# Designing a minibinder against a head-tail adaptor protein

A tryptophan on a strand of the head-tail adaptor protein marks this site, offering a broad aromatic face among mostly charged neighbors. The starting design is a 73-residue helical minibinder. All structures and binding effects described here are computed, and none is measured.

Target sequence: MNTRKMTERITFFSKTGKQNEDGETIEPISTDVYSCWAEVSGMTVRDFKTLSGLETGKDTKVFVIRYHPKPPFDNSMYIRFRGTDYKITEIHVDHADKEYISVKAITI

Starting binder sequence: GPSLAELRQRIDQAYQRYLAKLREARARGASDEELRELRFEMYDAVDAIDDAAPNEYDKEEILRYFREKYLDQ

Predicted structure:
Amino acid sequence: MNTRKMTERITFFSKTGKQNEDGETIEPISTDVYSCWAEVSGMTVRDFKTLSGLETGKDTKVFVIRYHPKPPFDNSMYIRFRGTDYKITEIHVDHADKEYISVKAITI
Amino acid sequence: GPSLAELRQRIDQAYQRYLAKLREARARGASDEELRELRFEMYDAVDAIDDAAPNEYDKEEILRYFREKYLDQ
């Protein structure tokens, strides 16, 4: 079935602060953690209907991926999908049926 | 390391093996779970081919080739 094909590619990554030789925090460093195939769904087109965009630059997506009993990612991380970064807001793991993991994330 | 043409050929072969397994599984009435696992087995093979690519450009090109040829239609 179409919803179980998982035809998109995503990358989970973390951001860590780096310090220069003087101990000052400089721009965060992004580190890729885990890449996988995913089914991606988002808000409906109606949610972006206005030209001004009430939630301009904010987009919520659900990424459905292969089940992992011990996922190599967590709620502190981000997802890169088609050049756009998303902040993870929720992870749901189906421990009962062990079919999929659902990750909800919002654009940043 | 392998050429881009060789990597594409490996992608094609992995997908053909998947199609053969899929046809056999469907003929014997395999469950949705089994069909899902066959697809993930094929994705694992694609990931291994991508890992063999010698640089980031070839890695991205191989995944793009696979998606456009086999997943987007």

The binder's second and third helices surround target W37 and reach target R9 and R66. Each round mutates the best design so far, the incumbent. Residues belong to the binder unless marked as the target's.

## The strands around target W37 and R66

Round 1 is E37D+R67K. In helix 2, E37 has no steady target contact, while R67 in helix 3 forms a salt bridge with target E8, near the like charge of target R82. Grafting the pair onto the starting design improves its predicted grip, and both carry forward. K67 keeps those neighbors, packs against target W37 and hydrogen-bonds to the backbone of target T7, although R39 and Y43 lose contacts with target K5. Lysine may fit better here, but its effect is not isolated.

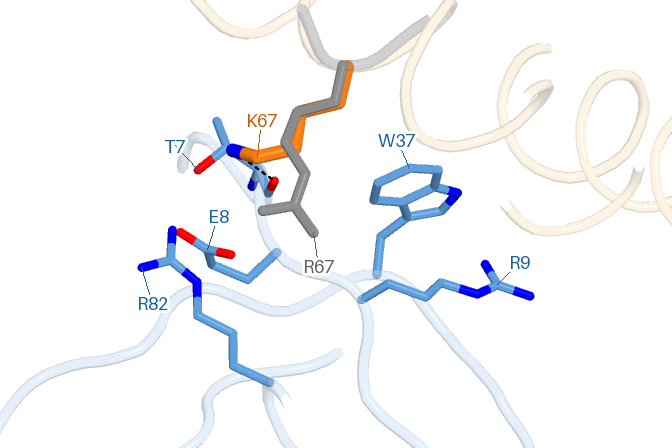
R67K with target T7, E8, R9, W37 and R82, showing the old side chain in gray, the new one in orange and target residues in blue. Only one of the repeated predictions is pictured each time, with dashes for its possible hydrogen bonds; the discussion ignores those that don't recur across predictions.

Round 2, L63F, enlarges a helix 3 leucine resting against target R9 and W37. By the model's reckoning, the variant is a far weaker binder than the incumbent. No reliable pose emerges, so contacts cannot explain the loss.

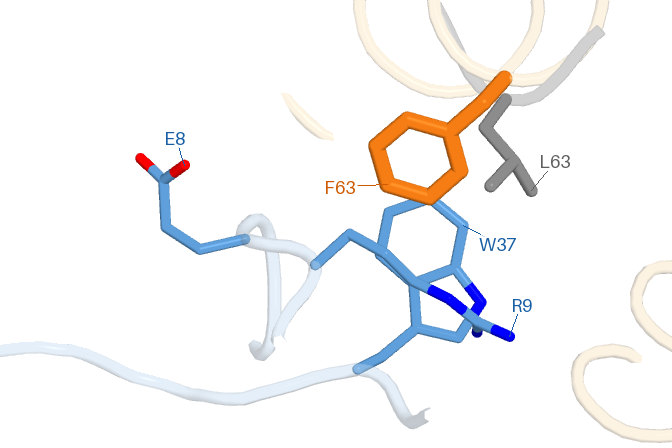
L63F laid onto the earlier design's pose, beside target E8, R9 and W37.

Round 3, F40Y, adds a hydroxyl to a helix 2 ring that lies against target M6 and R66. The mutation is predicted to weaken binding. Y40 stays against target R66 and hydrogen-bonds to the backbone of target E99, but leaves target M6. The polar bond may not repay the cost of accommodating the hydroxyl.

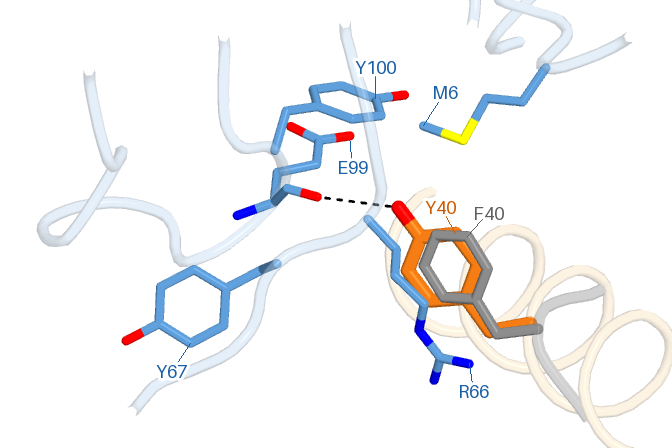
F40Y among target M6, R66, Y67, E99 and Y100.

Round 4 is F40Y+D58E+L63F+F66L, joining the previous two mutations to others in helix 3, where F66 packs against target W37 and D58 has no steady partner. This combination is computed to strongly disfavor binding. The complex cannot be placed with confidence, and since F40Y and L63F each do harm alone, little follows about the other two.

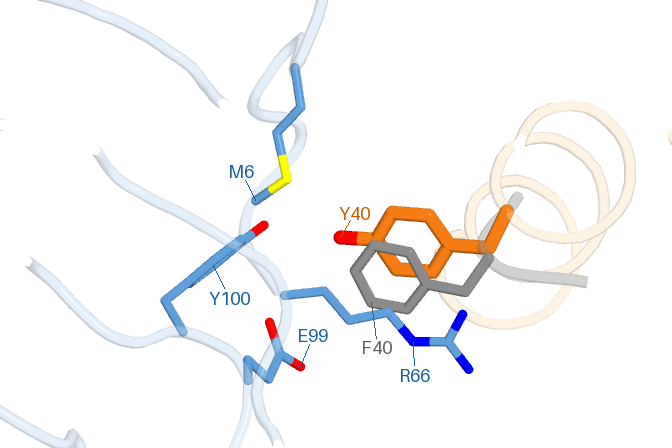
F40Y from round 4, with target M6, R66, E99 and Y100.

Round 5, D37E+D58E+K67R+K69R, preserves every charge. Of the old residues only K67 steadily engages the target, at its T7, E8 and W37. With these mutations in place, the modelled binder appears to underperform the incumbent. E37 gains a salt bridge to target R66 and Y43 regains its bond to the backbone of target K5, but R67 lets go of target E8 and W37. As in round 1, this suggests a preference for lysine at 67 without proving it.

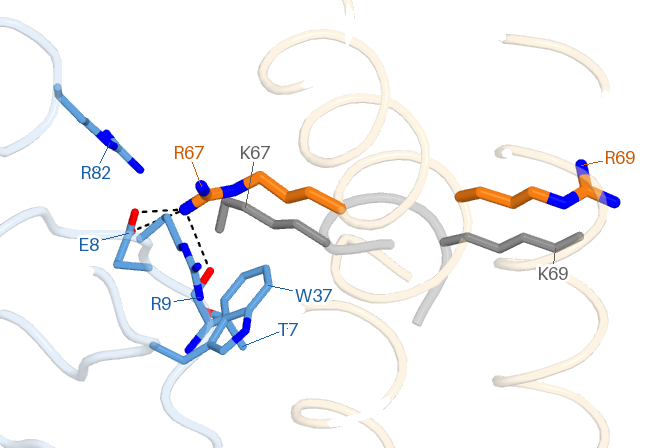
K67R+K69R with target T7, E8, R9, W37 and R82.

Round 6 is F40A+D44T+K67A+L71Y. Besides truncating F40 and K67, it replaces D44, which pairs with target R66, and L71, which lies against target T7 and W37. The predicted outcome against the incumbent is a large loss. There is no dependable pose, plausibly because packing and charge pairing are stripped from two helices at once.

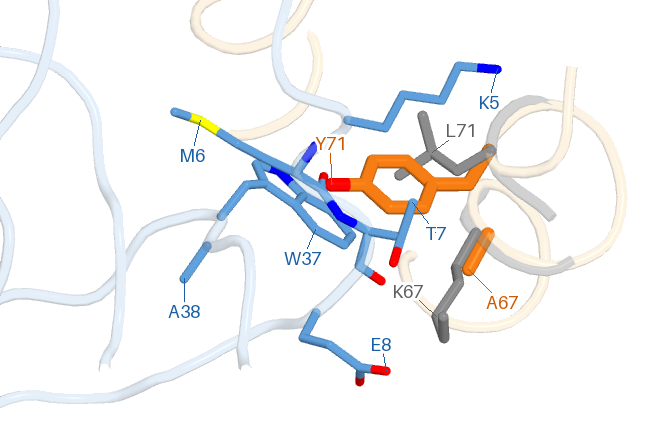
K67A+L71Y laid onto the earlier design's pose, near target K5, T7, E8 and W37.

## The target's N-terminal loop and the adjoining strands

Round 7 is R26E+D32N+R39Q+L63F. R26 in helix 1 has no steady contact, D32 and R39 in helix 2 only graze the target's N-terminal loop, and L63 meets target R9 and W37. Grafting the set onto the incumbent improves its computed grip, and all four carry forward.

Q39 hydrogen-bonds to the backbone of target R4, N32 packs against target N2, and E26 brushes target M1. L22 also settles against target M1, and L71 gains packing and a backbone hydrogen bond with target K5, while K67 leaves target W37. Removing arginines may ease the approach to this basic loop. F63 keeps leucine's partners, and its showing in round 2 suggests that the other mutations accommodate or outweigh it.

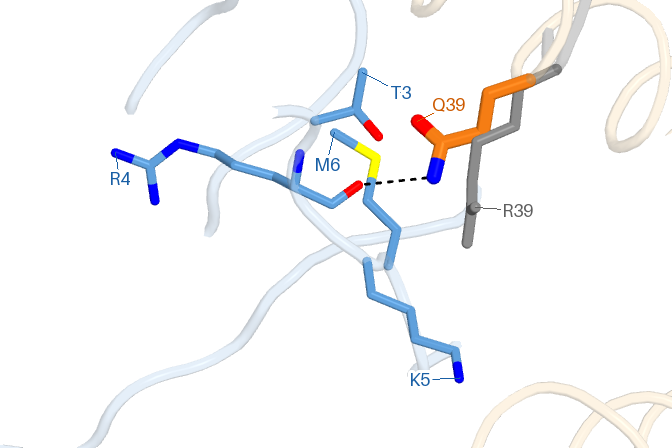
R39Q beside target T3, R4, K5 and M6.

Round 8 tries F40Y again, now that F40 touches target Y100 as well as target M6 and R66. The model rates the variant a far weaker binder than the incumbent. Y40 again bonds to the backbone of target E99, but loses target M6 and Y100, and L71 stops packing against target K5. Losses in two backgrounds suggest that the hydroxyl draws the ring out of its best packing position.

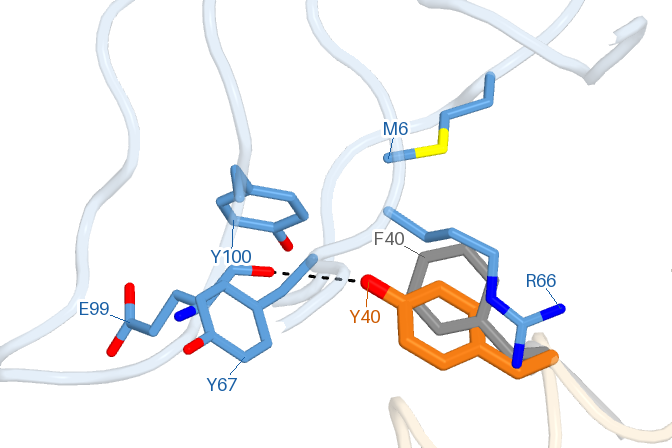
F40Y from round 8, among target M6, R66, Y67, E99 and Y100.

Round 9 is L22F+N32S+Y43F+D47L. L22 and N32 touch target M1 and N2, respectively. In helix 2, Y43 bonds to the backbone of target M6 and packs against target M6 and W37, while D47 pairs with target R9 and hydrogen-bonds to target W37. The set is expected to weaken binding sharply. It yields no trustworthy pose, and removing the polar groups at 43 and 47 is one likely cause.

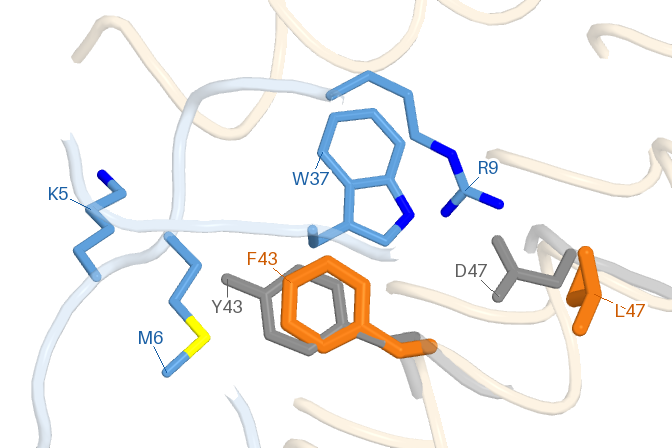
Y43F+D47L laid onto the earlier design's pose, with target K5, M6, R9 and W37.

## Helix 3, the binder's tail and their neighbors

Round 10 is F63Y+R64G+Y70L+D72L. F63 rests on target R9 and W37, R64 has no steady partner, the backbone of Y70 bonds to target K5, and D72 skims target T7. Together these mutations strongly disfavor predicted binding. Y63 and L70 keep the old contacts, L70 and K67 pack against target T7, and the Q73 backbone bonds to target K5. However, K67 and L71 lose their hydrogen bonds, and F40 leaves target Y100. Glycine may also destabilize helix 3, though no mutation can be singled out.

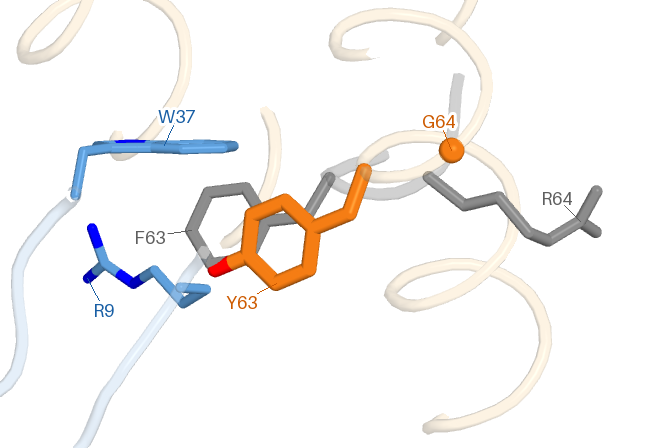
F63Y+R64G beside target R9 and W37.

Round 11, N32S+D47Y+F63V+F66M, changes N32, which touches target N2, along with D47, F63 and F66 around target W37. With the set in place, the binder is predicted to fall far short of the incumbent. Its placement is uncertain, but losing the acid that pairs with target R9 while reshaping the packing around the tryptophan is probably costly.

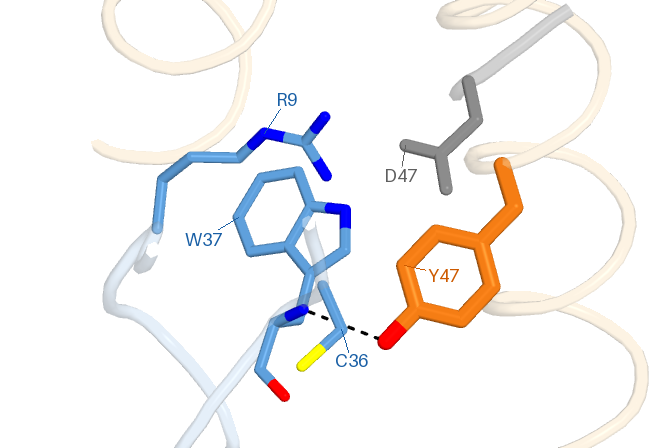
D47Y with target R9, C36 and W37.

Round 12 is E26R+Q73R, at residues in glancing contact with target M1 and K5, respectively. The computed outcome relative to the incumbent is a loss. R26 only brushes target N2 and R73 only brushes target K5, against which L71 no longer packs. Added positive charge probably suits this basic loop poorly.

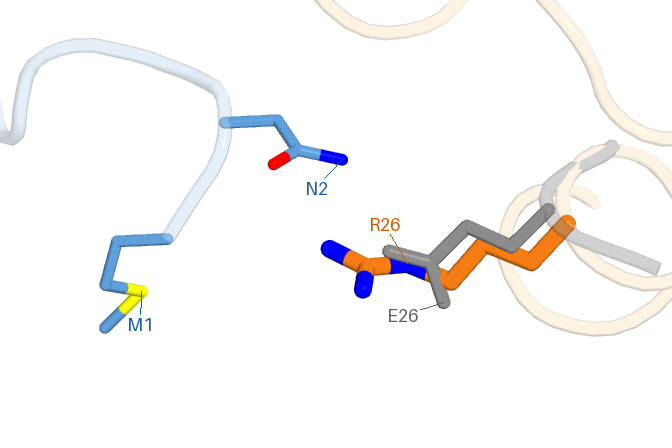
E26R near target M1 and N2.

Round 13 is Q39R+L71G. Q39 bonds to the backbone of target R4, and L71 lies against target K5, T7 and W37. Grafting the pair onto the incumbent greatly loosens its modelled grip. No convincing pose results, and either the restored positive charge or the missing leucine side chain could be responsible.

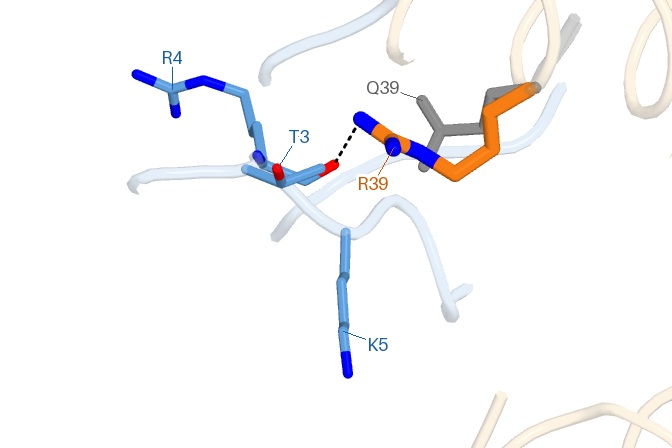
Q39R beside target T3, R4 and K5.

Round 14, Y70I, replaces a residue whose steady contact is a hydrogen bond from its backbone to target K5. By the model's reckoning, this variant binds far more weakly than the incumbent. It has no reliable pose, and a backbone contact does not explain such sensitivity. Perhaps β-branched isoleucine disturbs the end of helix 3.

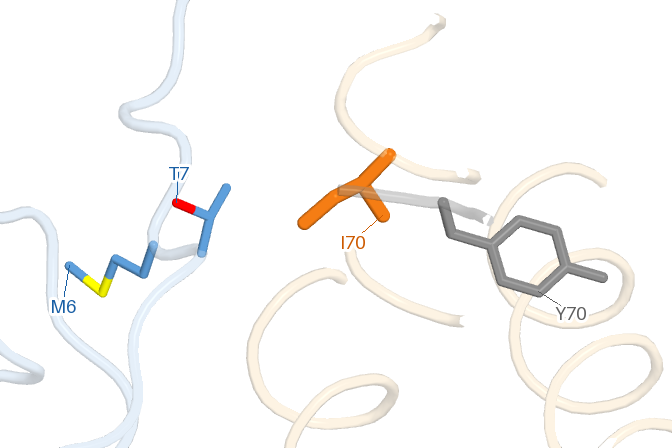
Y70I near target M6 and T7.

Round 15 is Y18R+F40V+D47A+L71S. Y18 in helix 1 grazes target M1, whereas F40 packs around target R66, D47 pairs with target R9, and L71 helps cover target W37. The set is predicted to weaken binding severely. The complex is left uncertain, probably because several central side chains shrink together.

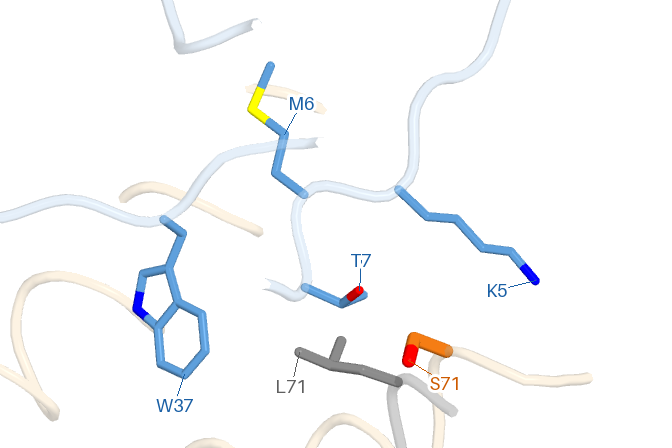
L71S with target K5, M6, T7 and W37.

Round 16, F63E, puts an acid in place of the ring lying against target R9 and W37. This mutation within the binding region is predicted to favor binding, and it is kept. E63 retains both packing partners and adds a salt bridge to target R9. Elsewhere, Y43 and D47 engage target R66 and F40 trades target M6 for target E99, while D47 loses its bond to target W37 and L71 its packing against target K5. Glutamate likely suits the position because its methylenes still pack while its charge complements the arginine.

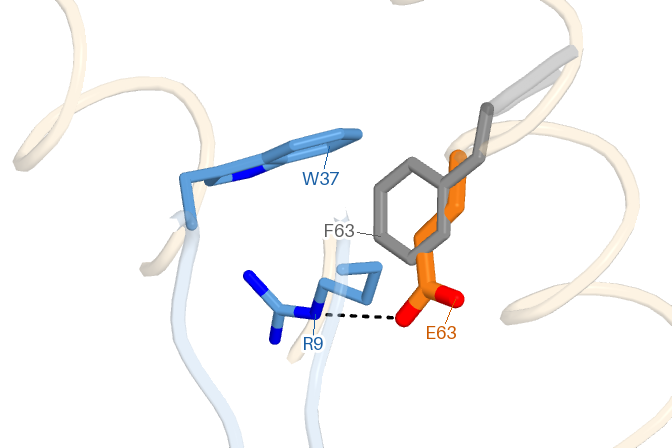
F63E beside target R9 and W37.

## The whole interface

The best design overall comes from round 16 and differs from the start by R26E+D32N+E37D+R39Q+L63E+R67K. It is predicted to bind far better than the starting design, with a confidently modelled interface.

Final binder sequence: GPSLAELRQRIDQAYQRYLAKLREAEARGASNEELRDLQFEMYDAVDAIDDAAPNEYDKEEIERYFKEKYLDQ

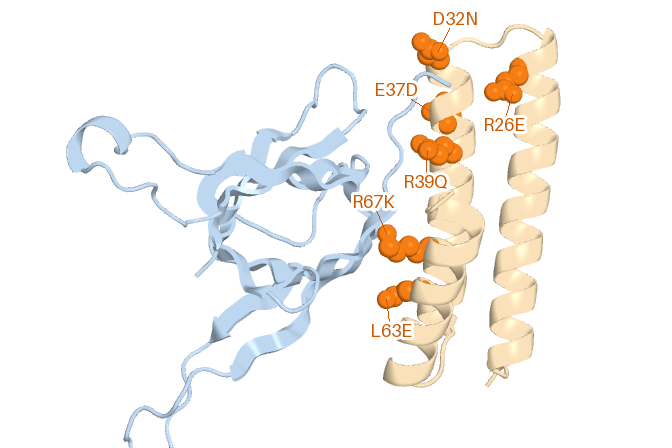
The final complex, with the target in pale blue, the binder in pale orange and side chains that differ from the start as orange spheres.

The predictions favor a binder that covers target W37 with Y43, F66 and L71 and meets target R9 and R66 with acids at 44, 47, 50 and 63. Single mutations support phenylalanine over tyrosine at 40, glutamate over phenylalanine at 63, and tyrosine over isoleucine at 70. Evidence from combined mutations is less direct, but points to lysine at 67 beside target E8 and neutral amides at 32 and 39 along the target's N-terminal loop. The predictions argue against adding positive charge near that loop, removing the acids of helix 2, or shrinking the hydrophobic side chains at 40, 66 and 71.